# Interface mutations in a minibinder against a Coleophoma velvet domain-containing protein

Target, a velvet domain-containing protein from Coleophoma: MLGLAVQPPVRARPGMALYPPPVATLSSNVDMFDELSRIWVVATLVQHNGDVVADRVTGSLSDSAHPMPRALSTHREQAYFCFPNLVIRCPGTYRLRITMMRMDNASHTASPVRVEEQVETVTITVADVECRQPKMTSAERSYLRALRSDGLNIPSPS

Starting minibinder, 63 residues: MRRRKIRAFLRELDEMYESAYEQLKKEFSKSRNSEEQIGLIMKEFYKFLEGRFDRFLIRLRYR

The two are predicted to dock like this:
């Protein structure tokens, strides 16, 4: 099951990288270790009405499955996906839509890459106002701390 | 034998690439100026497929 462990900020400035970066997770009661190599995830910027606005965002918009580090490993969360350095160019009200795709090459189907699950982040209000510090929950801060300790290079806010 | 397995696996990767491209086109179907972003994402997907090919070649060496 696709979920979000770290939400993007609810407020951001045009042209400034989103902090924290969103972090998605893949949870399952069944061991998925052998399946992680078949997972690819893409983030798209959508307006409140659901329309995709591709030319308004830059940054790392796709990721493969990273095995969950032991410090964060529960019986459910088995992989994470990180979307760093996202910049939204224009003021507006948005969400990020995270699309999980599975690669299935077991049959000769017409579409070996299939959308399996999608989730959307909290609403991001982008306005040209000064934003000094994003608000993260203590759980989100602990999550990023653990990922950084495992070697994930997540930029800090300036 | 090994050449035939490599060729078959490359065909699978090509099909995955085209399938991923078609899925992205659906995701961006009404978005203006989406081609540049699709291209950037597909470049990353290609690198991901290169990793799968490298692991496949390693598995072939065990035989």
């Amino acid at each position: 099951m696709l979920g979000l462990a770290v939400q993007p900020p609810v407020r951001a400035r045009p042209g400034m990288a989103l902090y924290p970066p969103p972090v998605a997770t893949l949870s399952s009661n069944v061991d998925m270790f052998d399946e992680l190599s078949r997972i690819w995830v893409v983030a798209t910027l959508v307006q409140h009405n659901g329309d995709v606005v591709a030319d308004r965002v830059t940054g790392s918009l796709s990721d493969s499955a990273h095995p969950m580090p032991r410090a964060l490993s529960t019986h459910r969360e088995q992989a994470y996906f990180c979307f760093p350095n996202l910049v939204i160019r224009c003021p507006g009200t948005y969400r990020l839509r995270i699309t999980m795709m599975r690669m299935d090459n077991a049959s000769h189907t017409a579409s070996p890459v299939r959308v399996e699950e999608q989730v959307e982040t909290v609403t991001i209000t982008v306005a040209d106002v000064e934003c000094r510090q994003p608000k993260m929950t203590s759980a989100e801060r602990s999550y990023l701390r653990a990922l950084r300790s495992d070697g994930l290079n997540i930029p800090s806010p300036s | 034998m090994r050449r035939r397995k490599i060729r078959a696996f490359l065909r699978e990767l090509d099909e995955m690439y085209e399938s991923a491209y078609e899925q992205l086109k659906k995701e961006f179907s009404k978005s203006r100026n989406s081609e540049e972003q699709i291209g950037l994402i597909m470049k990353e997907f290609y690198k991901f497929l290169e990793g799968r090919f490298d692991r496949f070649l390693i598995r072939l060496r065990y035989r």

The binder lays two helices and their connecting loop across target strands that present a largely hydrophobic surface, formed by Trp40, Val42, Met101, Met103 and Val113. Helix 1 runs beside target Asn105 and Ser111 to Val113, the loop meets target Val52 to Asp55, and helix 2 passes target Leu61 on its way to Ser37 and Arg38.

All structures and binding effects described here are computed, and none has been checked by experiment. Mutations always refer to the binder, and each mutant is built on the best design so far.

## Helix 1 and the central strands

The Q23R+L24S+F28L mutant is set against the starting design, and its predicted binding is far inferior. In the starting design, binder Gln23 hydrogen-bonds to the backbone of target Val113, Leu24 rests on target Val42, and Phe28 covers target Thr44, Val52 and Ala54. The mutant cannot be placed reliably on the target. Smaller side chains at 24 and 28 may give up hydrophobic coverage, but no single mutation can be blamed.

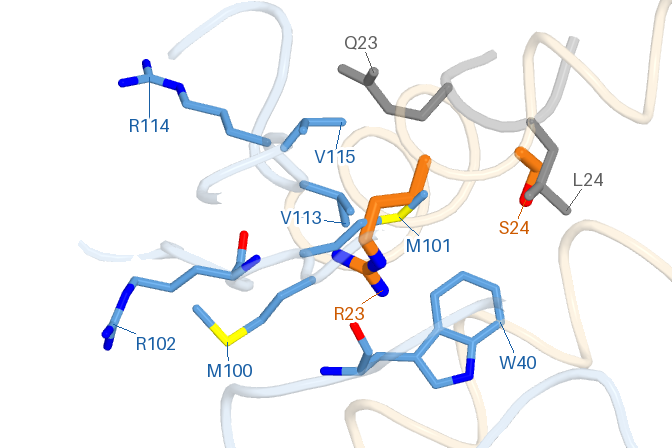
Q23R and L24S overlaid on the earlier design's pose near target Trp40, Met101 and Val113, with old side chains in gray, new ones in orange and target residues in blue. Each close-up shows one of several predicted models, with close polar atoms joined by dashes; the text goes by what most predictions agree on, which may be fewer bonds.

If M16Y is tested, it should come out ahead of the starting design. Binder Met16 lies against target Met103, Asn105 and Val113. Tyrosine keeps those contacts, reaches target Pro112 and hydrogen-bonds to the Asn105 backbone. A ring with a polar tip plausibly suits this spot, where hydrophobic strand residues meet a loop with available backbone groups. M16Y is carried forward.

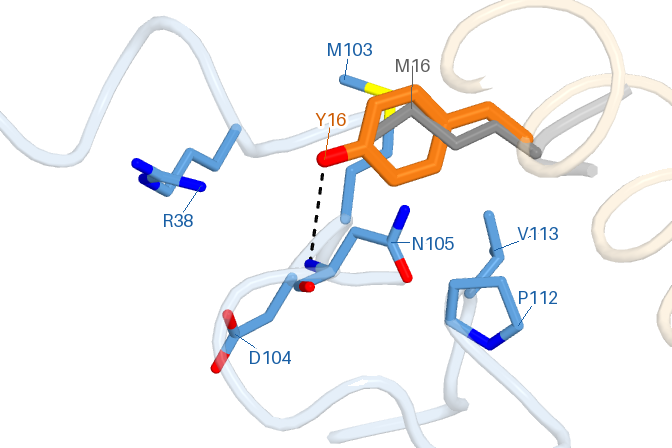
M16Y with target Met103, Asn105, Pro112 and Val113.

As long as A20I+Q37F is included, the binder is expected to fall far short of the best design so far. Binder Ile20 adds target Trp40 and Met101 to alanine's contact with Val113. Binder Phe37 touches target Thr44 and Ala54 but cannot make glutamine's hydrogen bonds to the Ala54 and Val57 backbones. Binder Phe28 and Ser31 also lose contacts with target Ala54, suggesting that added bulk at one or both positions disturbs the fit.

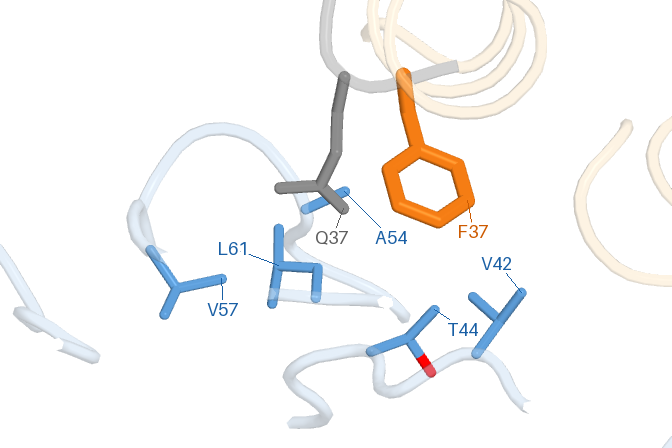
Q37F with target Thr44, Ala54, Val57 and Leu61.

The change is A20E, and the predicted hold on the target is much looser. Binder Ala20 sits against target Val113, whereas the mutant has no dependable bound model. A likely explanation is that a longer, charged side chain is hard to accommodate so close to a hydrophobic surface.

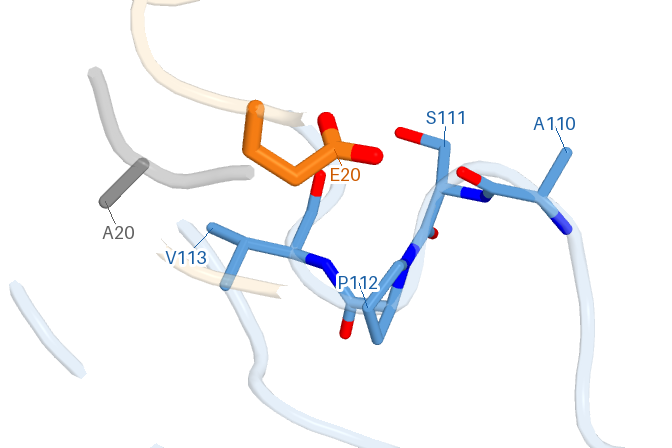
A20E overlaid on the earlier design's pose, with target Ala110 to Val113.

## Polar positions and the Asn105 loop

Set against the best design so far, the E36K mutant is essentially indistinguishable in modeled binding. Neither glutamate nor lysine at this helix 2 position makes a lasting contact with the target, which probably explains why reversing the charge matters so little. The mutation is not kept.

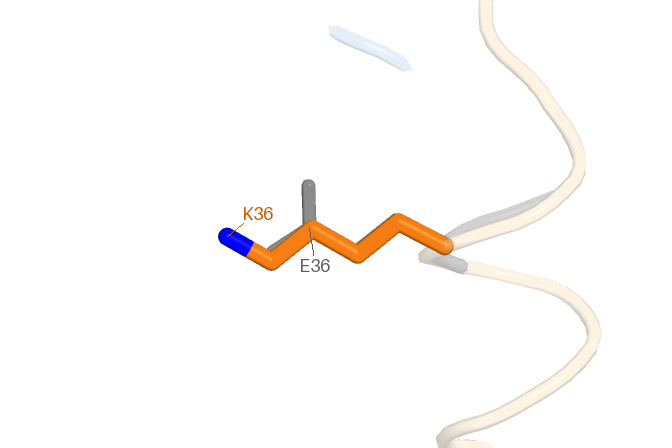
E36K, with no target residue near enough to be drawn.

If E12L+S19A+Q37K is tested, it should finish far behind the best design so far. Binder Leu12 only grazes target Asn105, which Glu12 rests against, and Ala19 lacks serine's hydrogen bond to the target Val113 backbone. Binder Lys37 keeps the backbone bond to target Val57 but loses the one to Ala54. Binder Gln23 and Asn33 lose hydrogen bonds too, so the damage may reflect weakened polar anchoring in several places.

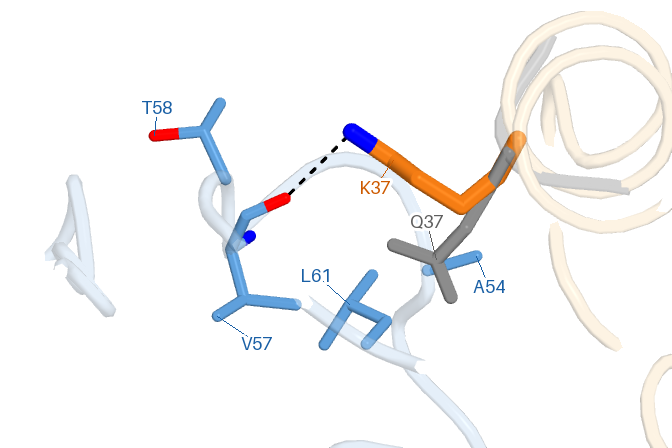
Q37K with target Ala54, Val57, Thr58 and Leu61.

With E15S+E27I included, the binder is predicted to outbind the best design so far. Binder position 15 stays at the fringe of target Asn105 and Pro112. At binder position 27, a hydrogen bond to target Gln118 gives way to light contact with Thr44, Val52 and Thr99. These contacts do not explain the gain, although removing carboxylates from the rim could lower the cost of shedding water. Both mutations are carried forward.

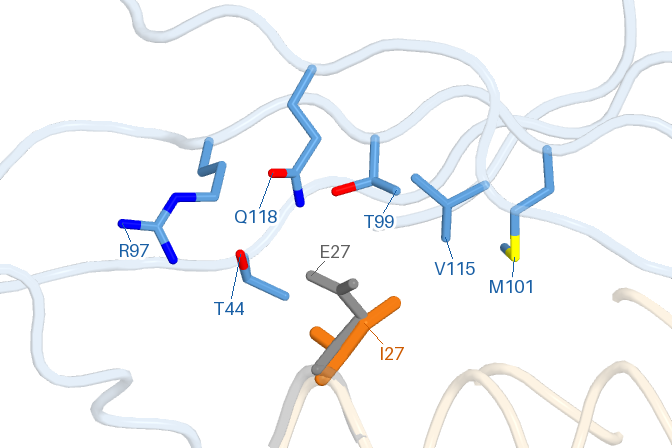
E27I with target Thr44, Thr99 and Gln118.

For Y16R+R32Q+F48V, the computed effect is a much looser hold. Binder Arg16 still touches target Met103 and hydrogen-bonds to Asn105, but gives up tyrosine's contacts with Pro112 and Val113. Binder Val48 no longer reaches target Ser64 and Met103, while position 32 is marginal before and after. Losing the aromatic rings is a plausible cause, though their contributions cannot be separated.

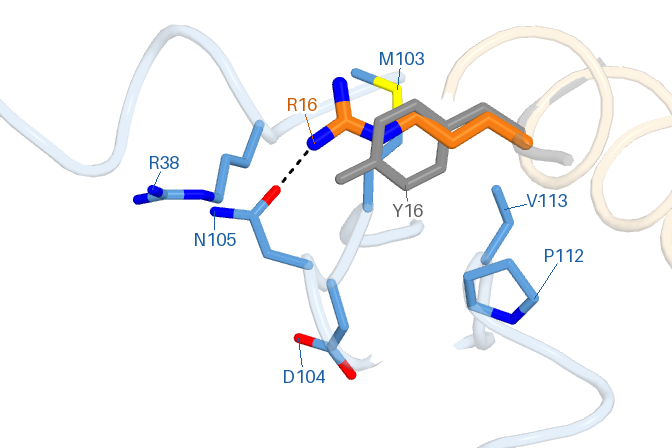
Y16R with target Arg38, Met103, Asn105, Pro112 and Val113.

## Helix 2 and the connecting loop

The I41L+E44R+R52M mutant is compared with the best design so far, and its predicted binding is superior. Binder Leu41 retains isoleucine's contacts with target Val42 and Leu61, though not with Trp40. Binder Arg44 hydrogen-bonds to the side chain and backbone of target Ser62, which Glu44 hardly reaches. Binder Met52 gives up a backbone bond to target Ser37 and settles against Arg38 and Met103.

Replacing binder Arg52 also removes a positive charge beside target Arg38, which now forms a salt bridge with binder Glu12 and a hydrogen bond with binder Tyr16. Relief of repulsion is therefore a reasonable inference, but this mutant does not isolate it. All three mutations are carried forward.

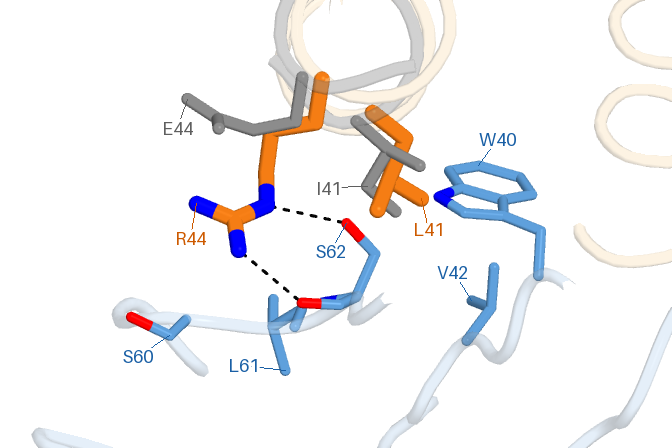
I41L and E44R with target Trp40, Val42, Leu61 and Ser62.

In a test, Q37I+L41Y should come out about level with the best design so far. Binder Ile37 still touches target Ala54 but forfeits glutamine's hydrogen bonds to the target backbone, and binder Ser31 and Asn33 lose bonds nearby. Binder Tyr41 adds contact with target Trp40 and a bond to the Ala43 backbone. The gains may offset the losses, and neither mutation is kept.

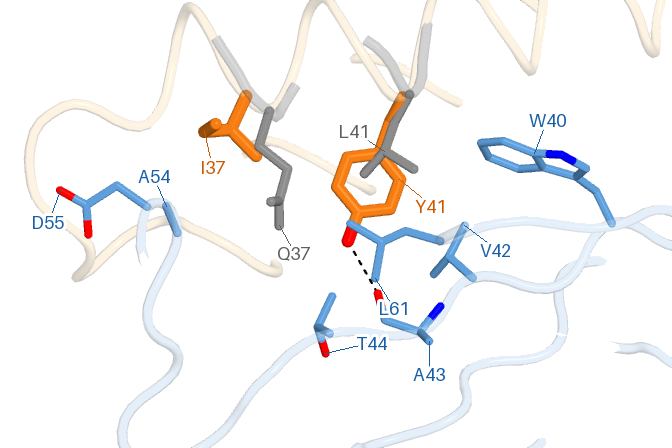
L41Y and Q37I with target Trp40, Val42, Ala43, Ala54 and Leu61.

A binder carrying A20V+L24D+S31V is expected to underperform the best design so far by a wide margin. Before mutation, binder Ala20 and Leu24 lie at the edge of contact with target Val113, Trp40 and Met101, and binder Ser31 hydrogen-bonds to the backbones of target Val52 and Ala54. The mutant's placement is too uncertain to read contacts from. Crowding at 20, a charge near hydrophobic residues at 24 and the missing hydroxyl at 31 could each contribute.

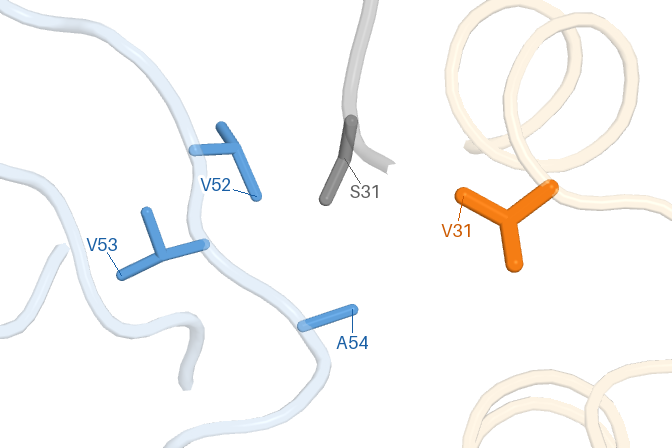
S31V overlaid on the earlier design's pose, with target Val52, Val53 and Ala54.

## The edges at target Pro112 and Ser62

The change is S19Y, and the modeled hold is neither appreciably tighter nor looser. Binder Tyr19 stays against target Pro112 and Val113 but loses serine's hydrogen bonds to Ser111 and the Val113 backbone. Those bonds appear to add little net stability, perhaps because water can replace them. Ser19 is retained.

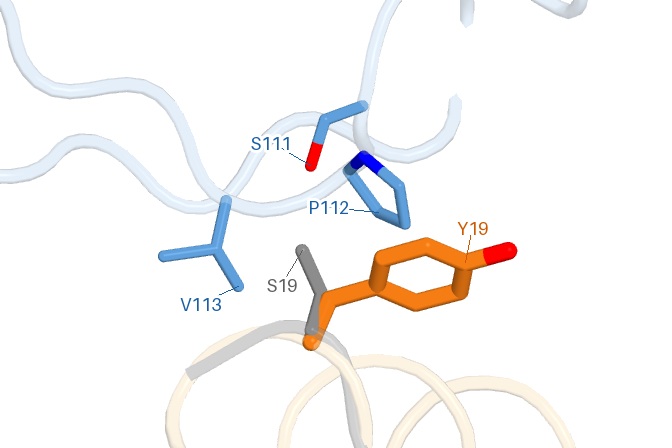
S19Y with target Ser111, Pro112 and Val113.

When the S15T+R44Q mutant is set against the best design so far, its computed binding is about the same. Binder Thr15 makes fuller contact with target Pro112 than serine does, while binder Gln44 loses arginine's hydrogen bonds to target Ser62. Either the effects cancel or both are small, and the pair is not adopted.

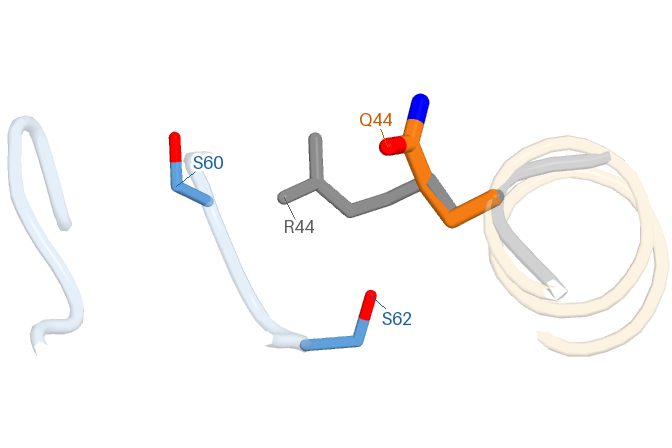
R44Q with target Ser60 and Ser62.

If F28Y+R44E is tested, it should roughly match the best design so far. Binder Tyr28 covers target Thr44, Val52 and Ala54 as phenylalanine does. Returning binder position 44 to glutamate removes the bonds to target Ser62, again without an evident penalty. This suggests that the gain from I41L+E44R+R52M does not rest mainly on Arg44. The design stays unchanged.

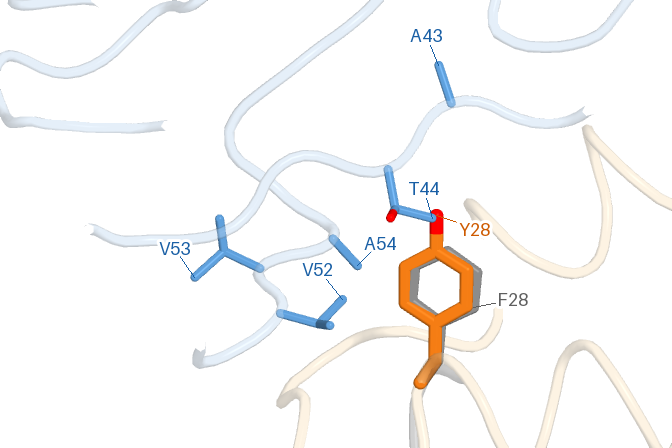
F28Y with target Thr44, Val52 and Ala54.

As long as Y16P+S34M is present, the binder is predicted to trail far behind the best design so far. Binder Pro16 touches only target Met103 and Pro112, losing tyrosine's hydrogen bonds and much of its coverage, while binder Met34 makes no stable contact. The salt bridge from binder Glu12 disappears, and binder Phe45 and Phe48 leave target Met103. Proline lacks a backbone amide hydrogen and may distort helix 1, which would fit these wider losses.

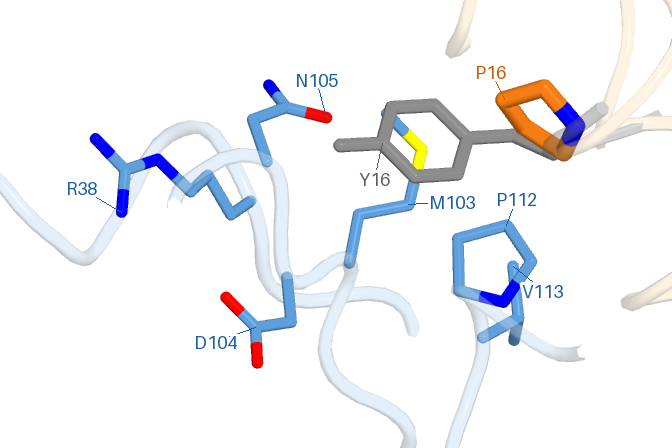
Y16P with target Arg38, Met103, Asn105 and Pro112.

For E12L+S19A, the predicted hold on the target is about unchanged. Binder Leu12 still touches target Asn105, and Ala19 still touches target Pro112 and Val113. However, the salt bridge to target Arg38 is gone, as are the hydrogen bonds from binder positions 16 and 19. Tolerance of this pair points to Q37K as the main liability in E12L+S19A+Q37K, although the surrounding design has since changed. The pair is not kept.

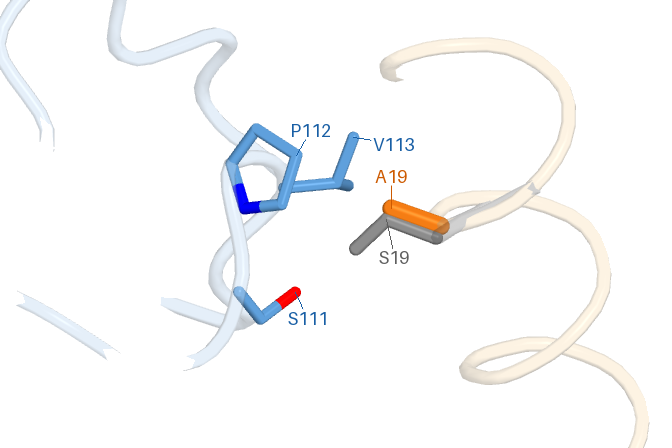
S19A with target Ser111, Pro112 and Val113.

Compared with the best design so far, the S19E+R55M mutant shows no clear difference in predicted binding. Binder Glu19 keeps a hydrogen bond to target Ser111 and contact with Pro112 and Val113, but loses the backbone bond. Binder Met55 leans on target Ser37 just as arginine does. Largely preserved contacts fit the neutral result, and neither mutation is adopted.

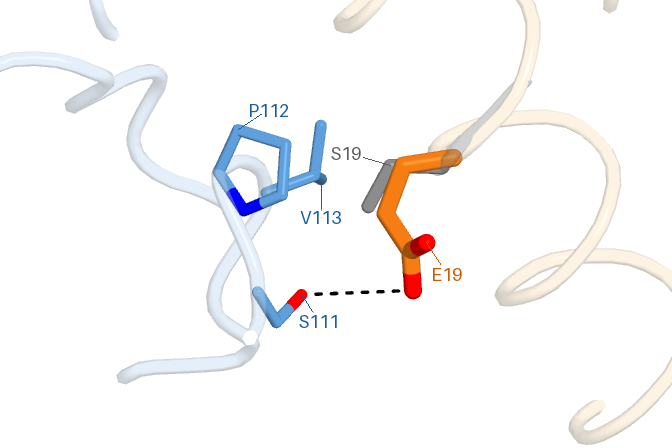
S19E with target Ser111, Pro112 and Val113.

## Around target Met101, Met103 and Trp40

If tested, Q23L+F45W should land far behind the best design so far. Binder Leu23 adds contacts with target Arg114 and Val115 but cannot make glutamine's hydrogen bonds to Ser111 and the Val113 backbone. Binder Trp45 meets the same target residues as phenylalanine, Trp40 and Met103, while binder Ser19 and Arg44 lose hydrogen bonds. A lost polar anchor, an oversized ring or both may be responsible.

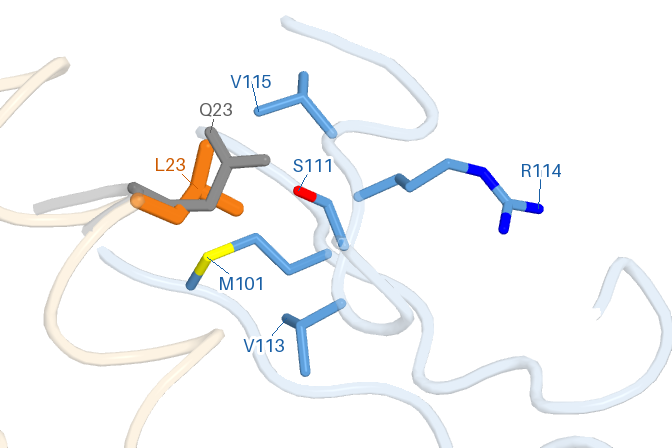
Q23L with target Met101, Ser111, Val113, Arg114 and Val115.

The change is E12Q+N33Q+F48A, and the expected hold is looser. Binder Phe48 spans target Ser37 to Trp40, Ser64 and Met103, whereas alanine only brushes Ser64. Binder Gln12 loses the salt bridge to target Arg38, and Gln33 loses the hydrogen bond to target Asp55. Because E12L+S19A tolerates loss of that salt bridge, positions 48 and 33 are the likelier causes. The mutant is set aside.

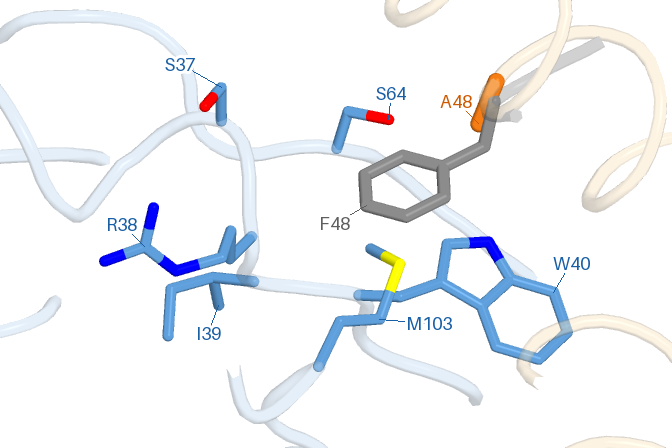
F48A with target Ser37 to Trp40, Ser64 and Met103.

## The interface as a whole

The best design overall carries E15S+M16Y+E27I+I41L+E44R+R52M. It is predicted to bind far better than the starting design, and its interface is modeled with confidence.

Final sequence: MRRRKIRAFLRELDSYYESAYEQLKKIFSKSRNSEEQIGLLMKRFYKFLEGMFDRFLIRLRYR

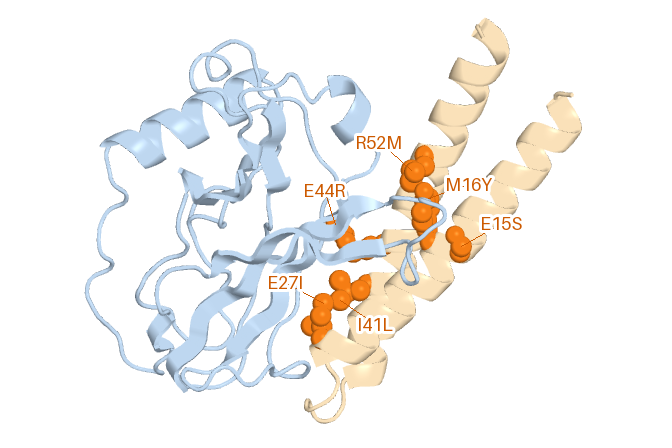
The final complex, with the target in pale blue, the binder in pale orange and side chains that differ from the start as orange spheres.

The predictions favor aromatic coverage of the target's hydrophobic strands, bordered by hydrogen bonds to its backbone. The clearest preference is tyrosine at binder position 16, which does both around target Met103, Asn105 and Pro112. Combined mutants also support phenylalanine or tyrosine at binder position 28, phenylalanine at 45 and 48, a hydrophobic residue at 41 and a small one at 20. Binder Gln23, Ser31, Asn33 and Gln37 supply neutral polar anchors, although isoleucine can replace Gln37 when paired with Tyr41.

At the rim, the favored design has uncharged residues at binder positions 15, 27 and 52, with methionine in place of a like charge beside target Arg38. Binder positions 19, 36 and 44 tolerate varied side chains, so not every modeled hydrogen bond needs preserving.

The predictions argue most directly against glutamate at binder position 20. With less certainty, because these mutations come in combinations, they also disfavor arginine or proline at 16, branched residues at 20, replacement of Gln23, polar residues at 24, lysine or phenylalanine at 37, and small side chains at 48.